Side-chain recognition between a nanobody and an archaeal sigma-70 region 4 protein

The target is an RNA polymerase sigma-70 region 4 domain-containing protein from Archaea.

Target sequence: MVLSPTKRYLIELFHKHKLTYEQVGKYSGIPAERIKAIKKGETPTDEETTRLKQLSFSLSELLQKDTGETMD

Starting nanobody, numbered sequentially along the chain: EVQLVESGGGLVQPGGSLTLSCAASGFTFEYYIMAWYRQAPGKKRELVAGINNLGRTEYMDSVKGRFTISRDNAKNSVYLQMNSLRAEDTAVYYCAAKNVVSSRYDYWGQGTLVTVSS

Folding the sequences together gives this model.
Amino acid sequence: MVLSPTKRYLIELFHKHKLTYEQVGKYSGIPAERIKAIKKGETPTDEETTRLKQLSFSLSELLQKDTGETMD
Amino acid sequence: EVQLVESGGGLVQPGGSLTLSCAASGFTFEYYIMAWYRQAPGKKRELVAGINNLGRTEYMDSVKGRFTISRDNAKNSVYLQMNSLRAEDTAVYYCAAKNVVSSRYDYWGQGTLVTVSS
Repeated sequence: MVLSPTKRYLIELFHKHKLTYEQVGKYSGIPAERIKAIKKGETPTDEETTRLKQLSFSLSELLQKDTGETMD
Repeated sequence: EVQLVESGGGLVQPGGSLTLSCAASGFTFEYYIMAWYRQAPGKKRELVAGINNLGRTEYMDSVKGRFTISRDNAKNSVYLQMNSLRAEDTAVYYCAAKNVVSSRYDYWGQGTLVTVSS
């Protein structure tokens, strides 16, 4: 039941934002075949996780809102 | 060499309108979120509006319904249409760019002054 952070970001990118594997690859800088492997269960690197997190945030939360975390 | 060049600022009466433009060069525009910030004298710089590479927009509460951000990827430009201007909107307005995978804004313009006064 608990989703890894990376799988949550991929679900948002594919289902909420309607991106293809190719588009996720293009914007994240991660090859589309690697995105497919991660979706199927391979462990992403920390760099890959960070890129997918930031991409998902950039498409969802353009303005940084106060959520209890103070960021510049 | 990256450049963000704002234009369109000026003096306008309350209730008036202005359109700000920002011309971008030196980076792949399609990969960037564009935003307008503003800074009034003695105040911290604040985020006014943003637009992502897919066209999704967000606004600070005080400008919703009055301001519209837009982008033209063919012209590498982002715009801020400001309507129903108030004295509180007086500030230097800055264009900013952030790669969709960056955690902070990478580039900032020099700013254009908007003064709303009788």

The structures and binding effects described here are all computed predictions, not measurements.

The first round makes two edits to the binder, N53P in CDR2 and K98R in CDR3. N53 only grazes the target's Y27 and L59, and K98 only grazes its S58. Predicted affinity is higher, and both edits enter the working design. P53 now rests against target Y27, R98 hydrogen-bonds to target S58, and the binder's V100 also gains contact with Y27. Proline may steady the loop, and arginine offers more hydrogen-bonding geometries than lysine, but their contributions cannot be separated.

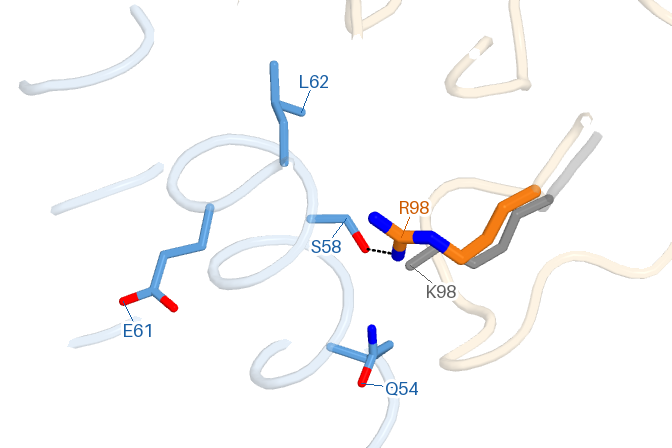
K98R near target Q54, S58, E61 and L62, with the old side chain gray, the new one orange and target residues blue. The close-ups each come from a single predicted structure, whose polar contacts are dashed; the discussion ignores those that don't recur across predictions.

The next round pairs N52L with T57Y in CDR2. N52 hydrogen-bonds to the backbone of target L59 and packs against L59 and L62, while T57 just brushes L62. The pair ranks worse and is dropped. No reliable bound arrangement emerges. Leucine is about the size of asparagine but has no amide to bond with a backbone, which is a plausible cause, although the bulky tyrosine could also be responsible.

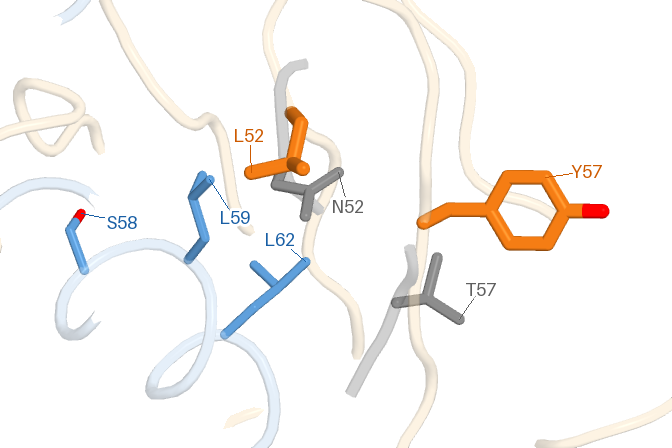
N52L and T57Y beside target S58, L59 and L62.

Y31E replaces a CDR1 tyrosine that lies against K26 and Y27 on a target helix. Predicted affinity is essentially unchanged, and the working design keeps Y31. The glutamate makes only light contact with target K26, forming no salt bridge despite the opposite charges, while binder V101 gains packing against target L55. The aromatic ring appears dispensable, unless the new contact is making up for its loss.

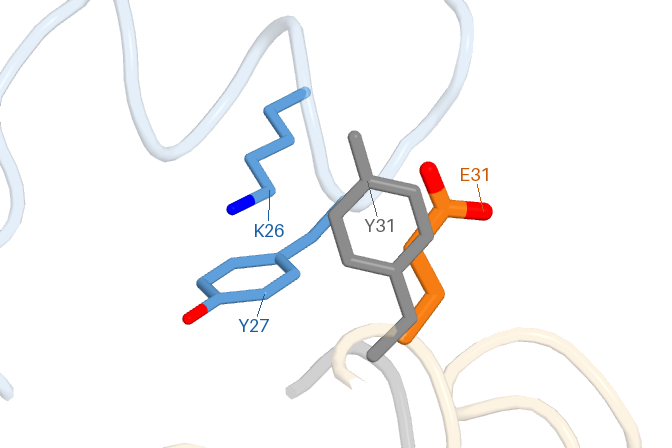
Y31E beside target K26 and Y27.

Also in CDR1, I33D changes an isoleucine that sits against the target's S58 and L62. The edit is predicted to be very harmful and is discarded. The complex can no longer be modelled with confidence. A likely explanation is that a carboxylate in this partly nonpolar spot must shed water without finding a positive partner.

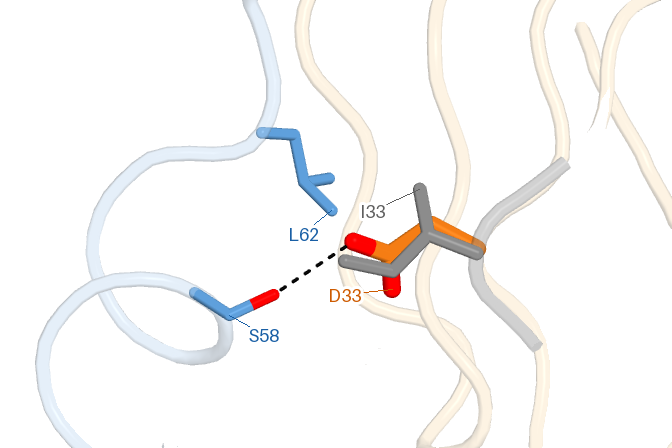
I33D with target S58 and L62.

E58G removes a CDR2 side chain. The binder's E58 packs against target L62 and L63 and hydrogen-bonds to their backbone. The variant is predicted to bind more tightly and becomes the working design. Glycine scarcely reaches L63, but binder R56 gains a hydrogen bond to the backbone of target L59. Removing a charge from beside the leucines, or letting the loop settle differently, may be worth more than the contacts given up.

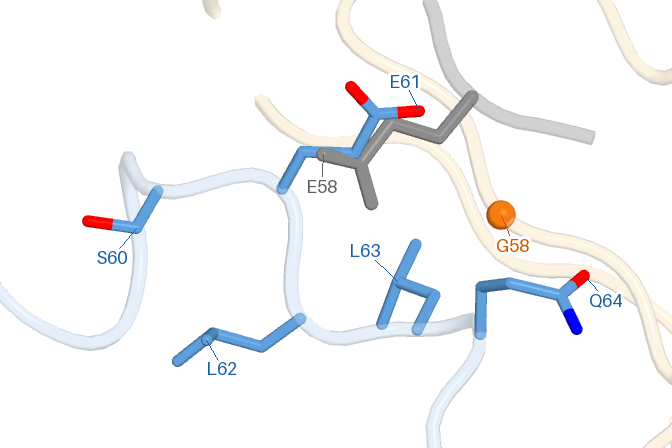
E58G alongside the target stretch from S60 to Q64.

In CDR3, D106M alters a residue that has no lasting contact with the target. It is predicted to weaken binding, so D106 stays. Methionine makes no lasting contact either, but the binder shifts on the target and its R98 comes to lie against target Q64. The contacts do not explain the loss, which may arise indirectly from the shape of the loop.

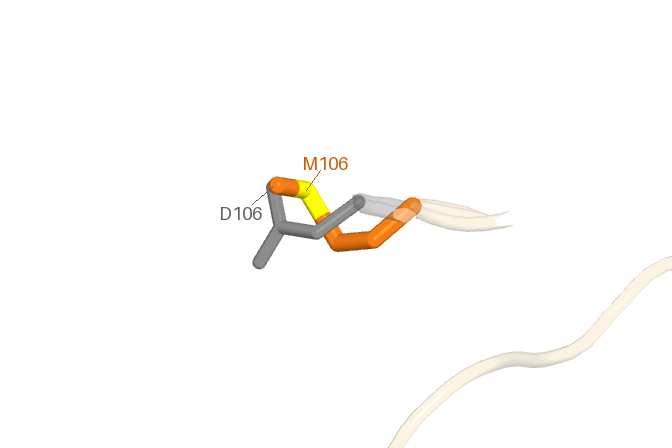
D106M, with no target residue near enough to be drawn.

The following round combines G58D in CDR2 with S103K in CDR3. G58 lightly touches target L63, as S103 does target Q54 and D72. Predicted affinity is lower, and neither edit is kept. D58 packs against target L62, and K103 skims target Q54 and T70. Binder E30 gains a salt bridge to target K26 and binder L54 meets target L19, but R56 loses its bond to the target's L59 backbone. That loss fits the idea that an acid at binder position 58 disturbs CDR2, though the lysine may share the blame.

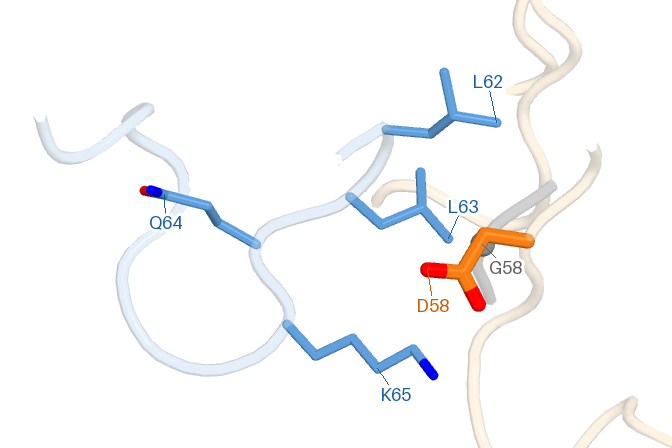
G58D near target L62, L63, Q64 and K65.

N52S shortens the CDR2 asparagine, which in the working design hydrogen-bonds to the backbone of target S58 and L59 and packs against L59. The variant is predicted to bind more weakly and is set aside. Serine only grazes target L59 and L62. Binder L54 and R56 lose their contacts with L59, and V100 loses its packing against S58. New contacts, from binder L54, V101 and S102 to target Q23, L55 and S58 respectively, evidently do not compensate. Taken with the leucine variant, this suggests that the site needs both the reach and the polarity of asparagine.

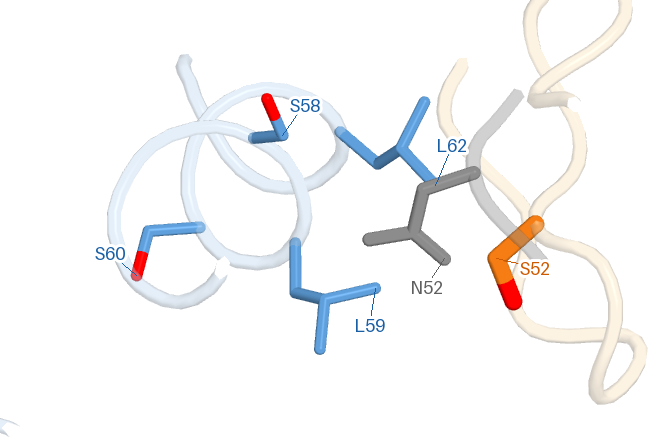
N52S with target S58, L59, S60 and L62.

Y31K and R98Y are tried together. Y31 rests on the target's K26 and Y27, and R98 hydrogen-bonds to its S58. The combination ranks far worse and is rejected. The binder has no dependable placement from which to read contacts. Since position 31 has already tolerated glutamate, suspicion falls more on the loss of arginine, but this round isolates neither edit.

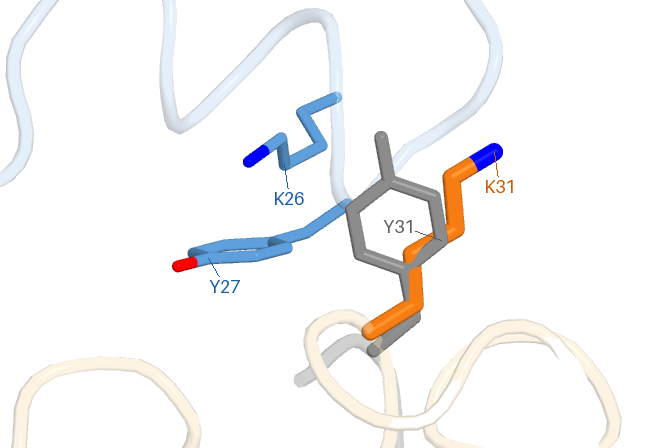
Y31K next to target K26 and Y27.

Y31R, on its own, puts a positive charge in place of the ring lying against target K26 and Y27. The edit is predicted to be harmless but brings no gain, and tyrosine remains. Arginine hydrogen-bonds to the backbone of K26, the binder shifts, and its E30 forms a salt bridge with the same lysine. These polar contacts may simply offset the lost packing.

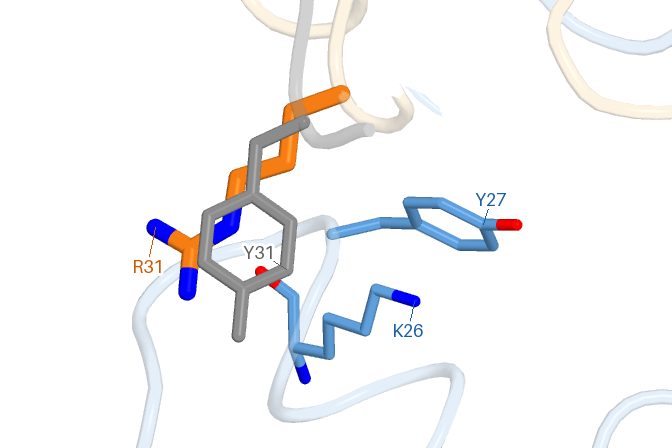
Y31R with target K26 and Y27.

P53M exchanges the CDR2 proline that leans on target Y27 for a longer, flexible side chain. Predicted affinity is lower, so proline is retained. Methionine reaches both Y27 and L59 of the target, and lost contact therefore cannot explain the result. Proline's value may lie in restricting the backbone of the loop.

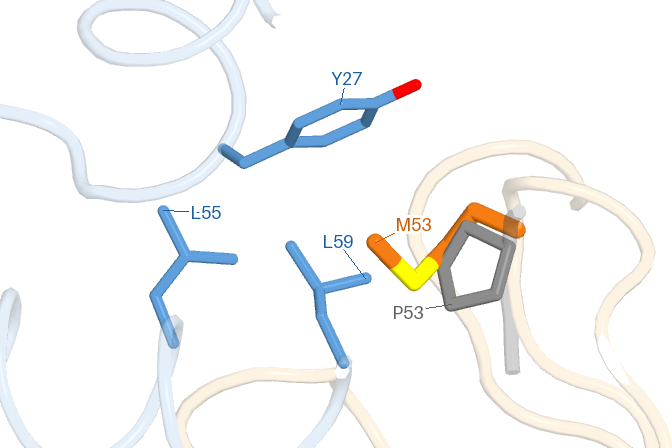
P53M among target Y27, L55 and L59.

I33S puts a small polar residue where the CDR1 isoleucine packs against target S58. This is predicted to weaken binding and is not carried forward. Serine keeps only a faint contact with S58, and the binder moves on the target. Nonpolar bulk here may help to seat it.

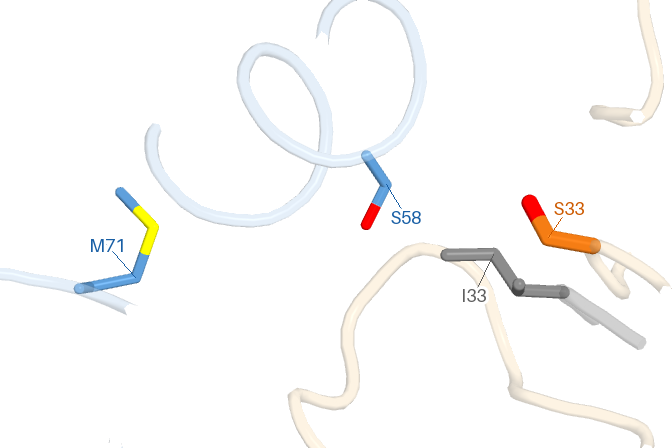
I33S with target S58 and M71.

R104Y and Y105S change neighbors in CDR3. R104 just reaches target D72, and Y105 has no persistent target contact. The pair ranks worse, leaving the working design as it is. Neither new residue engages the target steadily, although binder E30 gains its salt bridge to target K26. The contacts offer little explanation; weaker attraction to the target's acidic tail and poorer support for the loop are both possible.

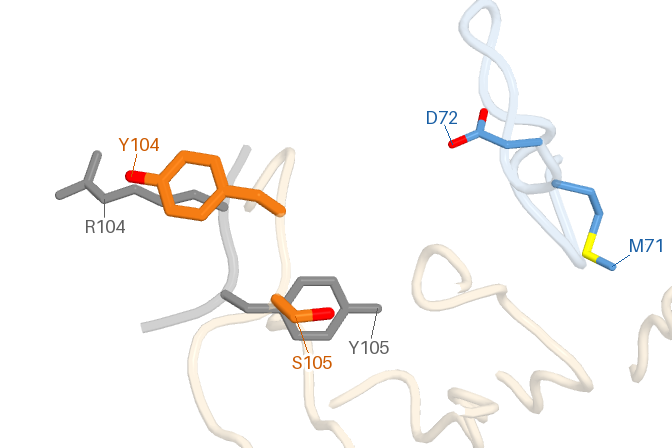
R104Y and Y105S near target M71 and D72.

Y31L substitutes an aliphatic side chain for the tyrosine that contacts target K26 and Y27. It is predicted to strengthen binding and joins the working design. Leucine packs against the same residues. It may fit the lysine's hydrocarbon stem and the neighboring ring more comfortably than tyrosine does, while preserving the packing that glutamate and arginine give up.

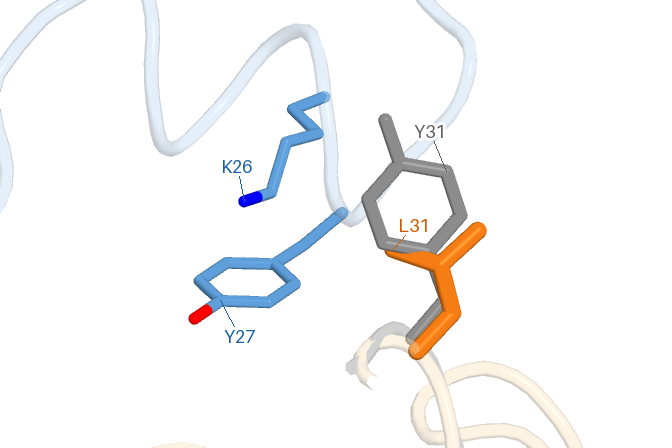
Y31L beside target K26 and Y27.

G50F adds a large ring in CDR2, where glycine hardly contacts target L62. The variant ranks about the same, and G50 stays. Phenylalanine lies against both L62 and L63 of the target. There seems to be room for it, but the cost of accommodating the ring may cancel the benefit of covering these leucines.

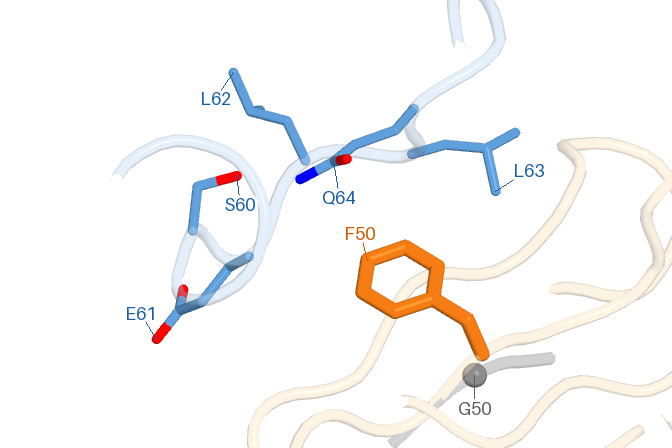
G50F alongside target residues S60 to Q64.

I33T keeps the branched shape of the isoleucine that meets target S58 and L62, but shortens it and introduces a hydroxyl. Predicted affinity is much lower, and the edit is dropped. Threonine has no stable contact with the target, and binder V101 trades target R51 for L55. As with aspartate and serine, polarity seems poorly suited to this position.

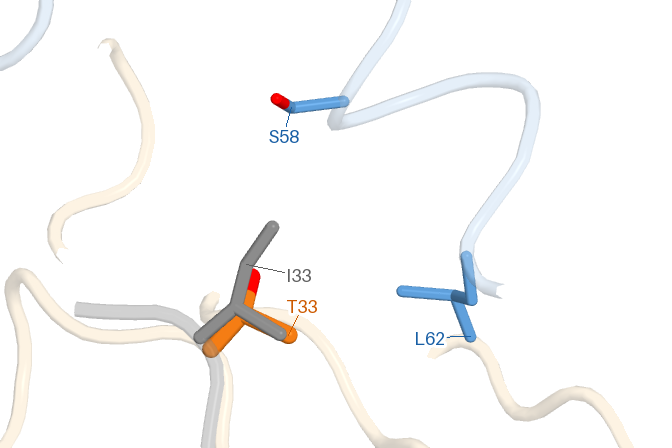
I33T near target S58 and L62.

I33V trims a carbon from the same isoleucine, still packed against target S58 and L62. The edit is predicted to be helpful and is adopted. Valine only brushes S58, so added contact does not explain the gain. It is nearly the shape of threonine, with a methyl in place of the hydroxyl, and the contrast suggests that nonpolar character matters most here. Its smaller size may let the surrounding loops settle better.

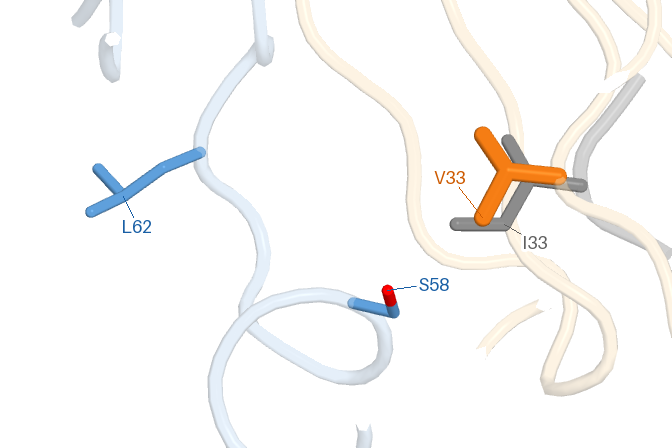
I33V beside target S58 and L62.

V101W enlarges a CDR3 valine that nestles against the target's helical residues S28 and R51. The variant is predicted to bind far more weakly, and valine is kept. No trustworthy bound structure is obtained. The indole ring is probably too large for the space that valine occupies.

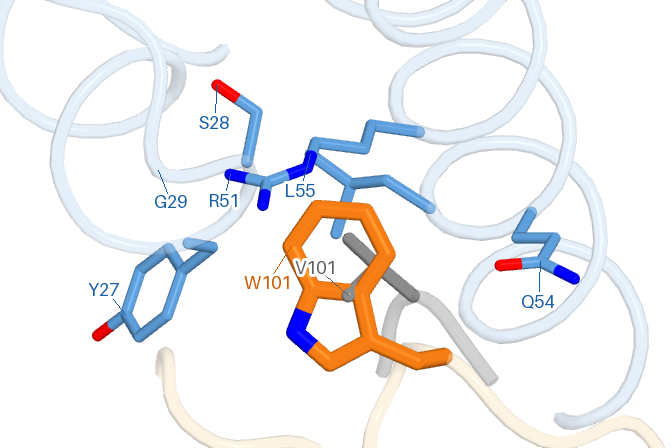
V101W among target Y27, S28, G29, R51, Q54 and L55.

The best design overall carries Y31L, I33V, N53P, E58G and K98R. It ranks far better than the starting nanobody, and its interface is predicted with moderate confidence.

Final sequence: EVQLVESGGGLVQPGGSLTLSCAASGFTFELYVMAWYRQAPGKKRELVAGINPLGRTGYMDSVKGRFTISRDNAKNSVYLQMNSLRAEDTAVYYCAARNVVSSRYDYWGQGTLVTVSS

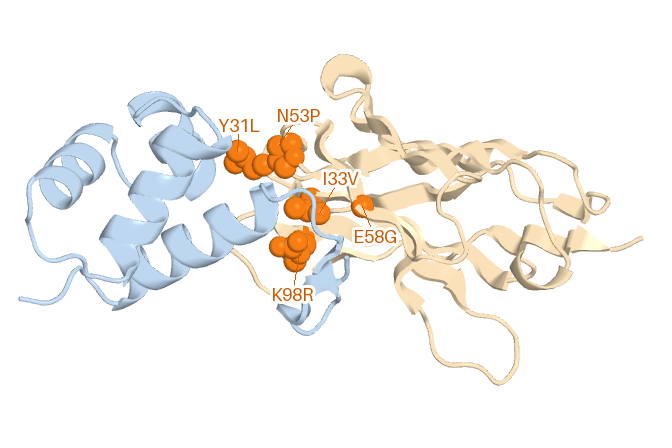
The final complex, with the target pale blue, the binder pale orange and side chains that differ from the start as orange spheres.

The predictions favor a binder that covers the target's helices with compact nonpolar side chains. Binder L31 and P53 meet target Y27, V100 lies against target Y27, L55 and S58, and V101 fits against target S28 and R51. At the edges, binder L54 contacts target H17 and L59, and framework residue L47 covers the target strand from L63 to K65, although L47, L54 and V100 are never varied. Hydrogen bonds center on target S58 and L59. Their backbone is engaged by the binder's N52, where asparagine is preferred, with R56 also bonding to L59, while R98 and the backbone of V100 bond to S58.

On the binder, the predictions also favor a small nonpolar residue at 33, proline at 53 and glycine at 58, with leucine the best of those tried at the more tolerant position 31. They argue against polar residues at 33, an acid at 58, a large ring at 101 and replacement of N52. They also advise caution at positions 104 to 106, where edits can cost predicted affinity despite little direct contact. Added contacts alone are a poor guide for this target, which appears to prefer modest side chains that leave the loops well seated.